# Reading a Binder Interface on a DNA Methylase Domain

The surface covered by the binder combined a strand edge, a greasy patch and a charged rim. The target was the DNA methylase adenine-specific domain-containing protein from Bacteroidales, and the sequence shown may be one domain of it. Enzymes of this family transfer methyl groups to adenine in DNA. The binder was a 91-residue miniprotein with one short strand and three helices.

Target sequence: MKNILSDINVMLNITDSYQAPERIMNLLFGEEKERIKVFKDFLDYFKCDVSYDWFHEYFENEHADRKNNKQDFTPKCLSTLVSKLLGSDTGVTYEPTAGTGGMLISNWYNHRNSISFLDYKPNDHLIVCGELSDKTIPFLLFNLAIRGMSGVVFHGDTLKNEHKAVYILTNEFNSPCDFSTVTKWK

Starting binder sequence: GGGLVRIPMPLNLSSEEMLEIIDEAEEEVEEALEDEDSEDREEGVEVAYIVLAALIFQFERNKNDEDREEIEERMDKLEELLNKLLKKEKQ

Here is the predicted structure of the unmutated complex.
């Protein structure tokens, strides 16, 4: 019988799920060869199905609400820049309390599949999100990085601008086939 | 607010464009600090966050920008204004 909890622990090289948050952060900020090996192990295990949050069963998270909130709106303070959007599909997807990223993943997957592979570039579709939980942030970062997403993650309360850290996800070659790296902003 | 929001936005910004967006965001935050409806203020804060995050990302990618020191100072000032607005919201 497949035990996803145990199998995730083996792929992370840990013995108890309490170890996962710290291990994931060490992986994301650690040596590239080890990180790529773990990412490839996850992709192989989940049969390259990147459409959903694999950690959902690991944490018994609530079912992802797959609500698609592609609501375009023009903020007043950006009116000068918005006038320069000439048929461009560039923009930012924002979620102030992202959890492990289930809604971001679902939205990203649907959007990416609606675009030709030659036209999809991660840097044209930034993810901006926040998450307060110390235990949850490592899984959010892992989920975004393994999918090659570009963006900024606020560890803290974005509604109060009270954050412990800000992380940047960078896809070095701006390629849909690459993983992102995680760095900490100042 | 708990939903996922998409904001169309140009993301390959020159240093001139970054300074323009900073100017507009500063004006909006300053107006909100002086005399503003609480709903308009909350929307302004969210937009300023999204703009600031997009600028951080673009700034880190554009290492050869001649105006980097000025842009960084302006982003710091925008964040300070945003923090003042957030603290005033509780009054």
């Amino acid at each position: 019988m497949k035990n996803i909890l145990s199998d995730i622990n083996v792929m992370l090289n840990i013995t108890d799920s309490y170890q996962a948050p710290e291990r994931i952060m060490n992986l994301l900020f650690g040596e590239e060869k080890e990180r790529i090996k773990v990412f490839k192990d996850f992709l192989d295990y989940f049969k390259c199905d990147v459409s959903y949050d694999w950690f959902h069963e690991y944490f018994e998270n609530e079912h992802a609400d797959r609500k698609n909130n592609k609501q375009d709106f023009t903020p007043k303070c950006l009116s000068t820049l918005v006038s320069k959007l000439l048929g461009s599909d560039t923009g930012v997807t924002y979620e102030p309390t992202a959890g492990t990223g289930g809604m971001l993943i679902s939205n990203w997957y649907n959007h990416r599949n609606s675009i030709s592979f030659l036209d999809y570039k991660p840097n044209d579709h930034l993810i901006v999100c926040g998450e307060l939980s110390d235990k949850t942030i490592p899984f959010l970062l892992f989920n975004l990085a393994i999918r090659g997403m570009s963006g900024v993650v606020f560890h803290g309360d974005t509604l109060k601008n009270e954050h412990k850290a800000v992380y940047i996800l960078t896809n070095e070659f701006n390629s849909p086939c690459d993983f992102s790296t995680v760095t900490k902003w100042k | 607010g708990g939903g996922l929001v998409r904001i169309p936005m140009p993301l390959n910004l020159s240093s001139e464009e970054m300074l323009e967006i900073i100017d507009e965001a500063e004006e909006e935050v300053e107006e909100a600090l002086e005399d503003e409806d609480s709903e308009d203020r909350e929307e302004g804060v969210e937009v300023a966050y999204i703009v600031l995050a997009a600028l951080i990302f673009q700034f880190e990618r554009n290492k050869n920008d001649e105006d980097r020191e000025e842009i960084e100072e302006r982003m710091d000032k925008l964040e300070e204004l945003l923090n003042k607005l957030l603290k005033k919201e509780k009054q």

On the target, the strand from Gly91 to Glu95 lay beside the binder's strand 1. The loop from Lys70 to Leu78 and the helix from Ser79 to Leu85 flanked it, with Lys84 supplying positive charge. Farther along, Leu126, Val128, Val152, Phe154, Ile168 and Trp185 formed a largely nonpolar patch, bordered by the more polar Asn123, Asp124 and Asn161.

All the structures here are models, and whether each change helped or hurt binding was computed, never tested by experiment. Each mutant was compared with the baseline, the best design so far, which was at first the starting binder.

## The loop after strand 1

The first mutant carried asparagine in place of Leu11 and alanine in place of Glu43, and the pair was predicted to impair binding. Leu11, in the binder's loop, had packed on the target's Gly91, Asp124 and Leu126. Asn11 instead formed a hydrogen bond to Asp124. Glu43, on helix 2, had no steady contact, and Ala43 only grazed the target's Phe73. The lost nonpolar packing at position 11 probably outweighed the new polar contact. The baseline was unchanged.

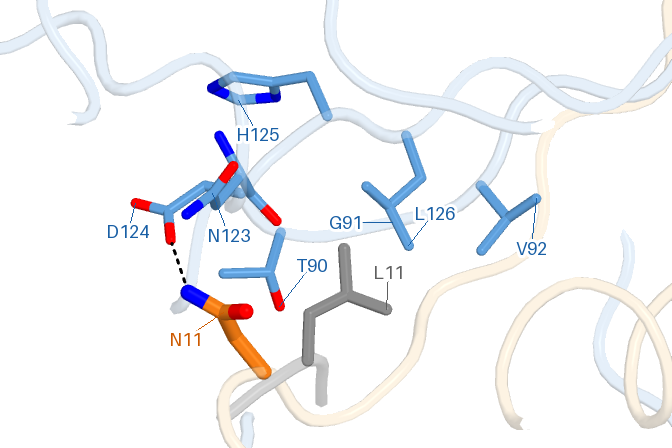
Asparagine in place of Leu11, with the old side chain in gray, the new one in orange and target residues including Gly91, Asp124 and Leu126 in blue. Only one of the repeated predictions is pictured each time, with dashes for its possible hydrogen bonds; some don't hold up in repeat predictions, and the text doesn't count them.

Next came tyrosine in place of Met9 with phenylalanine in place of Ala53, a combination predicted to be damaging. Met9 had packed on the target's Val92 while its backbone bonded to Thr90. Tyr9 kept both and added contacts with Leu85 and Ser88. On helix 2, Phe53 still touched Val128, Val152 and Phe154, and also reached Thr158 and Val166. Elsewhere, the binder's Ile7 and Ile21 each lost a packing contact. Perhaps the two bulkier side chains disturbed their surroundings, but the contacts do not settle it. The baseline stood.

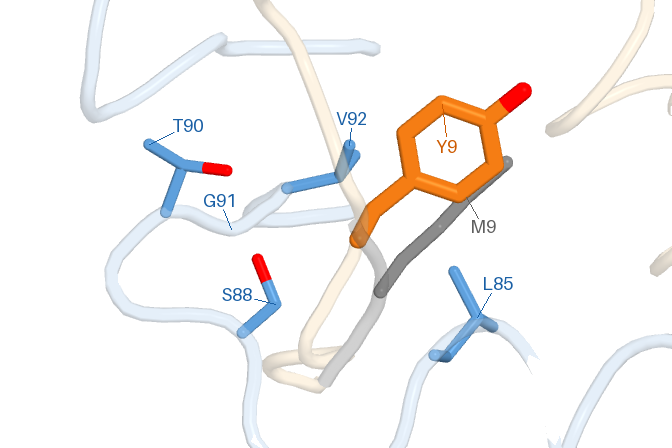
Tyrosine in place of Met9, near the target's Leu85, Ser88, Thr90 and Val92.

In another mutant, aspartate replaced Pro8 and glutamine replaced Leu11; together they were predicted to impair binding severely. Pro8, at the end of strand 1, had made only light contact with the target, and Asp8 made no steady contact. Gln11 lost all of Leu11's packing on Gly91, Asp124 and Leu126, and the whole binder shifted in the model. Placing two polar side chains here may have weakened the loop's hold, though neither mutation was tested alone. The baseline was kept.

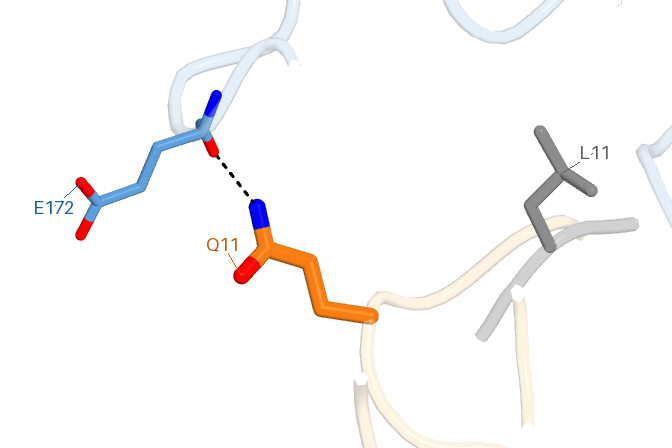
Glutamine in place of Leu11, with the old binder laid onto the new pose and the target's Glu172 drawn.

## Helices 1 and 2, with strand 1 alongside

Proline in place of Glu24 and methionine in place of Phe57 were predicted to be tolerated as a pair, with no clear change in binding. Glu24, on helix 1, had packed on the target's Cys77 and Thr80 and hydrogen-bonded to Thr80; Pro24 kept only a slight contact with Cys77. Phe57, on helix 2, had covered Asn123, Leu126, Ser150, Gly151 and Ile168. Met57 held on to Leu126 and Ile168 and added Val152. Its long nonpolar side chain plausibly kept enough of the greasy contact. The mutant did not replace the baseline.

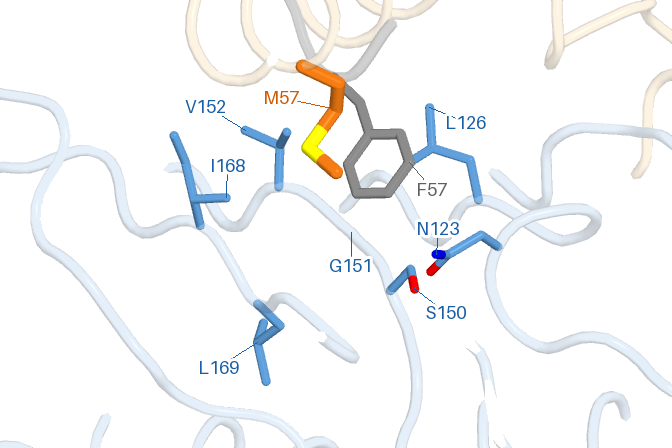
Methionine in place of Phe57, beside the target's Leu126, Val152 and Ile168.

With tyrosine in place of Arg6 and threonine in place of Tyr49, binding was predicted to improve. Arg6, on strand 1, had formed a salt bridge with the target's Asp89. Tyr6 gave that up, packed on Lys70, Gly91 and Val92, and paired through its backbone with Gln71. On helix 2, Tyr49 had contacted Thr158 and Asn161, whereas Thr49 packed on Tyr94. The broad aromatic ring at position 6 may suit this strand edge, but the gain belongs to the pair. Both mutations were carried forward into a new baseline.

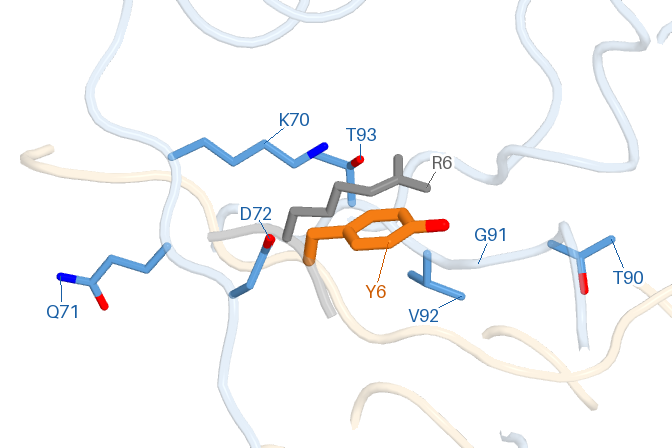
Tyrosine in place of Arg6, against the target's Lys70, Gln71, Gly91 and Val92.

Isoleucine in place of Phe57, joined by glutamine in place of Arg61, was predicted to be strongly damaging. Both residues sat on helix 2. Ile57 still packed on the target's Leu126 and Gly151 and gained Val152, but lost Asn123, Ser150 and Ile168. Position 61 touched Asn123 only lightly before and after. A likely reason is that isoleucine was too short to fill the space occupied by the phenylalanine ring. The baseline did not change.

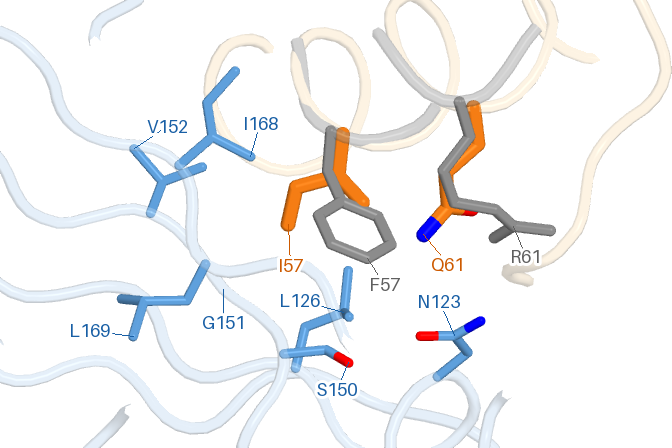
Isoleucine in place of Phe57 and glutamine in place of Arg61, near the target's Asn123, Leu126, Gly151 and Ile168.

A milder pair on helix 2 put isoleucine in place of Val45 and glutamine in place of Glu46, and was predicted to be tolerated, leaving binding about the same. Val45 had only brushed the target's Leu159, and Ile45 had no steady contact. Glu46 had packed on Tyr94; Gln46 did so too and added Phe73. Glutamine is close to glutamate in size, which may explain why the packing survived the loss of charge. The baseline remained in place.

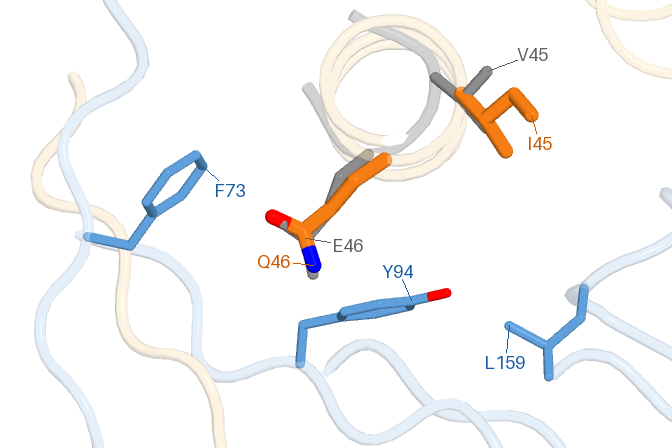
Glutamine in place of Glu46 and isoleucine in place of Val45, by the target's Phe73, Tyr94 and Leu159.

## Strand 1 and its loop

Glutamine in place of Tyr6 was combined with arginine in place of Asn12, and the mutant was predicted to impair binding. Tyr6 had packed on the target's Lys70, Gly91 and Val92. Gln6 turned to Thr93 and hydrogen-bonded to Asn107. In the loop, Arg12 gained a salt bridge with Asp124, which was evidently not enough to rescue the pair. Losing the ring's packing is the plausible cost. The baseline was retained.

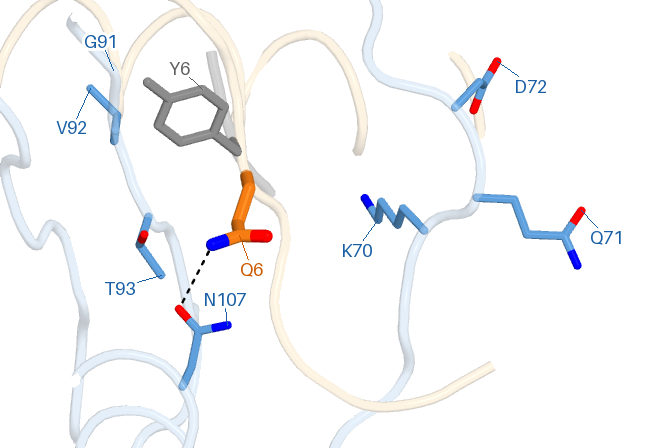
Glutamine in place of Tyr6, near the target's Lys70, Val92, Thr93 and Asn107.

Asparagine in place of Tyr6, together with threonine in place of Lys90, was also predicted to be damaging. Asn6 made hydrogen bonds to the target's Thr93 and Asn107 but kept none of tyrosine's packing on Lys70, Gly91 and Val92. At position 90, on helix 3, a light touch on Glu162 became a light touch on Thr158. As with glutamine, small polar contacts seem a poor exchange for an aromatic surface. The baseline held.

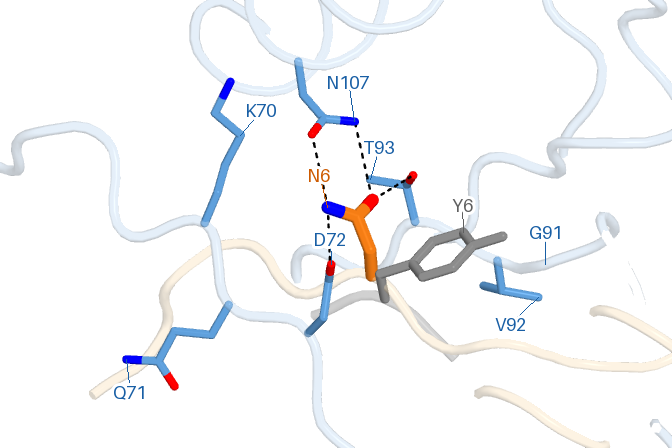
Asparagine in place of Tyr6, near the target's Lys70, Val92, Thr93 and Asn107.

The mutant with threonine in place of Leu11 and methionine in place of Leu82 was predicted to be advantageous. Thr11 kept packing on the target's Gly91 and Leu126, lost its contact with Asp124, and formed a side-chain hydrogen bond to the backbone of Asn123. On helix 3, Met82 packed on Asn161 just as Leu82 had. Threonine has both a methyl and a hydroxyl group, so it may serve this mixed surface in two ways. Credit still belongs to the pair, and both mutations entered the baseline.

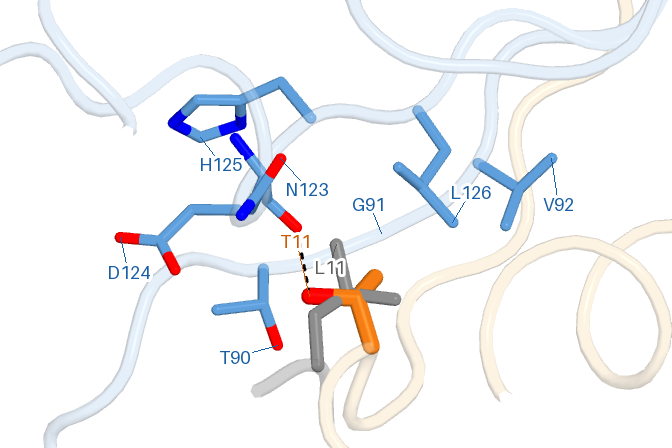
Threonine in place of Leu11, beside the target's Gly91, Asn123 and Leu126.

Phenylalanine in place of Tyr6, with isoleucine in place of Arg68, was predicted to be tolerated, with binding essentially level. Tyr6 now packed on the target's Phe73, Gly91 and Val92 and hydrogen-bonded to the backbone of Thr90. Phe6 lost that bond but packed on Lys70, Gly91 and Val92. On helix 3, Ile68 lost Arg68's contact with Trp185. The retained aromatic ring probably preserved most of what mattered at position 6. The baseline was not replaced.

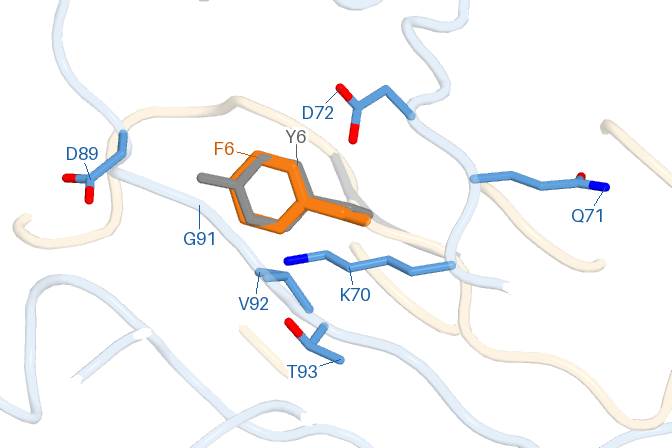
Phenylalanine in place of Tyr6, against the target's Lys70, Gln71, Gly91 and Val92.

## Outer helix positions and the strand edge

Aspartate in place of Glu17 and leucine in place of Glu79 were together predicted to impair binding severely. On helix 1, Asp17 kept its packing on the target's Leu81 and even gained a salt bridge with Lys84. On helix 3, Leu79 lost Glu79's hydrogen bond to Asn161. A nonpolar side chain cannot replace that bond, which may account for part of the damage, though hardly for its full size. The baseline stayed.

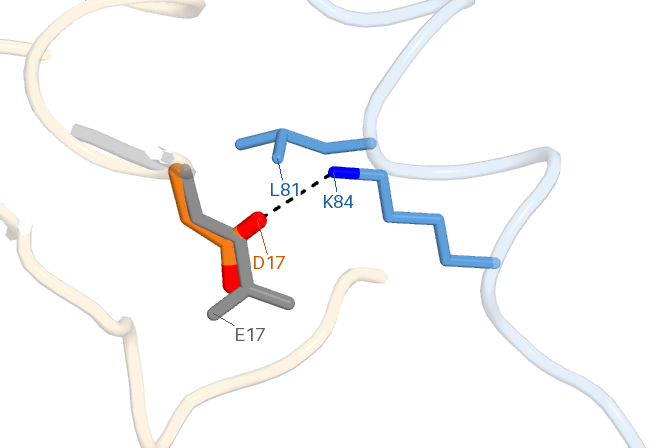
Aspartate in place of Glu17, near the target's Leu81 and Lys84.

Glutamate in place of Gly3 and asparagine in place of Pro8 were predicted to be tolerated, with little change either way. Position 3, in the binder's leading loop, made only glancing contacts with the target before and after. Pro8 had also touched lightly, while the side chain of Asn8 hydrogen-bonded to the backbones of Ser88 and Thr90. Those bonds may have offset packing lost nearby, where the binder's Leu4 and Pro10 each gave up a contact. The baseline was left alone.

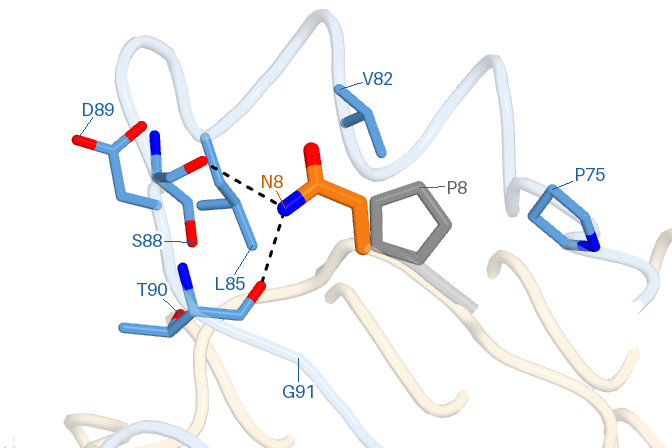
Asparagine in place of Pro8, near the target's Ser88, Thr90 and Gly91.

Isoleucine in place of Val5 and glutamine in place of Glu60 looked modest, yet the pair was predicted to be severely damaging. On strand 1, Ile5 kept Val5's packing and backbone pairing with the target's Tyr94, exchanging Lys76 for Phe73. On helix 2, Gln60 packed on Ile168 as Glu60 had. These contacts do not explain so large a loss. The baseline was unaltered.

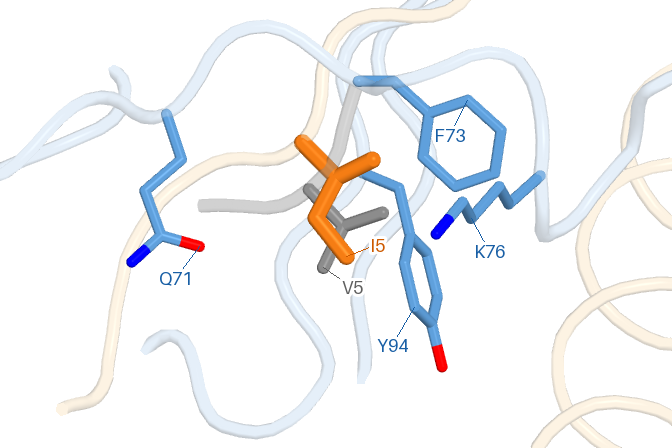
Isoleucine in place of Val5, beside the target's Phe73, Lys76 and Tyr94.

Glutamine in place of Ile56 and phenylalanine in place of Arg61, both on helix 2, were predicted to be tolerated, leaving binding about level. Gln56 lost Ile56's contact with the target's Ile168 but kept Trp185. Phe61 packed on Asn123, Thr170 and Glu172, where Arg61 had made only slight contact. The larger nonpolar surface at 61 may have compensated for the more polar residue at 56. This mutant did not displace the baseline.

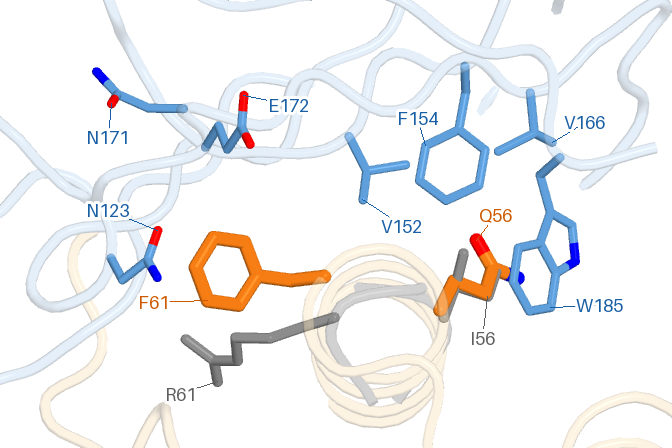
Glutamine in place of Ile56 and phenylalanine in place of Arg61, near the target's Asn123, Glu172 and Trp185.

## The final design

The best design was therefore the baseline set by threonine at 11 and methionine at 82, which also carried tyrosine at 6 and threonine at 49. Its binding was predicted to be far better than that of the starting binder.

Final binder sequence: GGGLVYIPMPTNLSSEEMLEIIDEAEEEVEEALEDEDSEDREEGVEVATIVLAALIFQFERNKNDEDREEIEERMDKLEELMNKLLKKEKQ

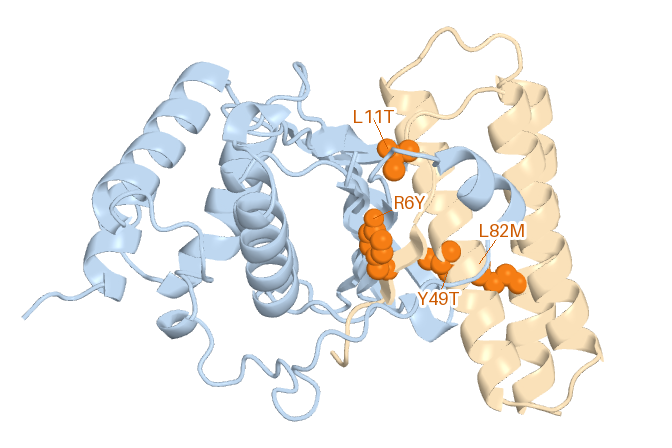
The whole final complex, with the target in pale blue, the binder in pale orange and the side chains that differ from the start as orange spheres.

## What this target wants from a binder

The predictions favor an aromatic side chain at binder position 6, against the target's Gly91 and Val92. Tyrosine arrived with a predicted gain and phenylalanine was tolerated, while glutamine and asparagine came with predicted losses. Each had a partner mutation, but the pattern is consistent.

At position 11, they favor a side chain that packs on Gly91 and Leu126 and can also bond to the nearby polar edge. Threonine did both; asparagine and glutamine lost the packing and fared worse.

At position 57, a long or broad nonpolar side chain that reaches Leu126 and Ile168 looks best. Phenylalanine and methionine fit that description, whereas isoleucine appeared in a strongly damaging pair.

Other advice is more tentative. Keeping Glu79 near Asn161 seems prudent, as does avoiding extra bulk at positions 9 and 53, although paired mutations blur both lessons. Val5 and Glu60 are best left together until each is tested alone. Above all, a new hydrogen bond or salt bridge should not be assumed to repay lost packing: several mutants gained one and were still predicted to bind less well.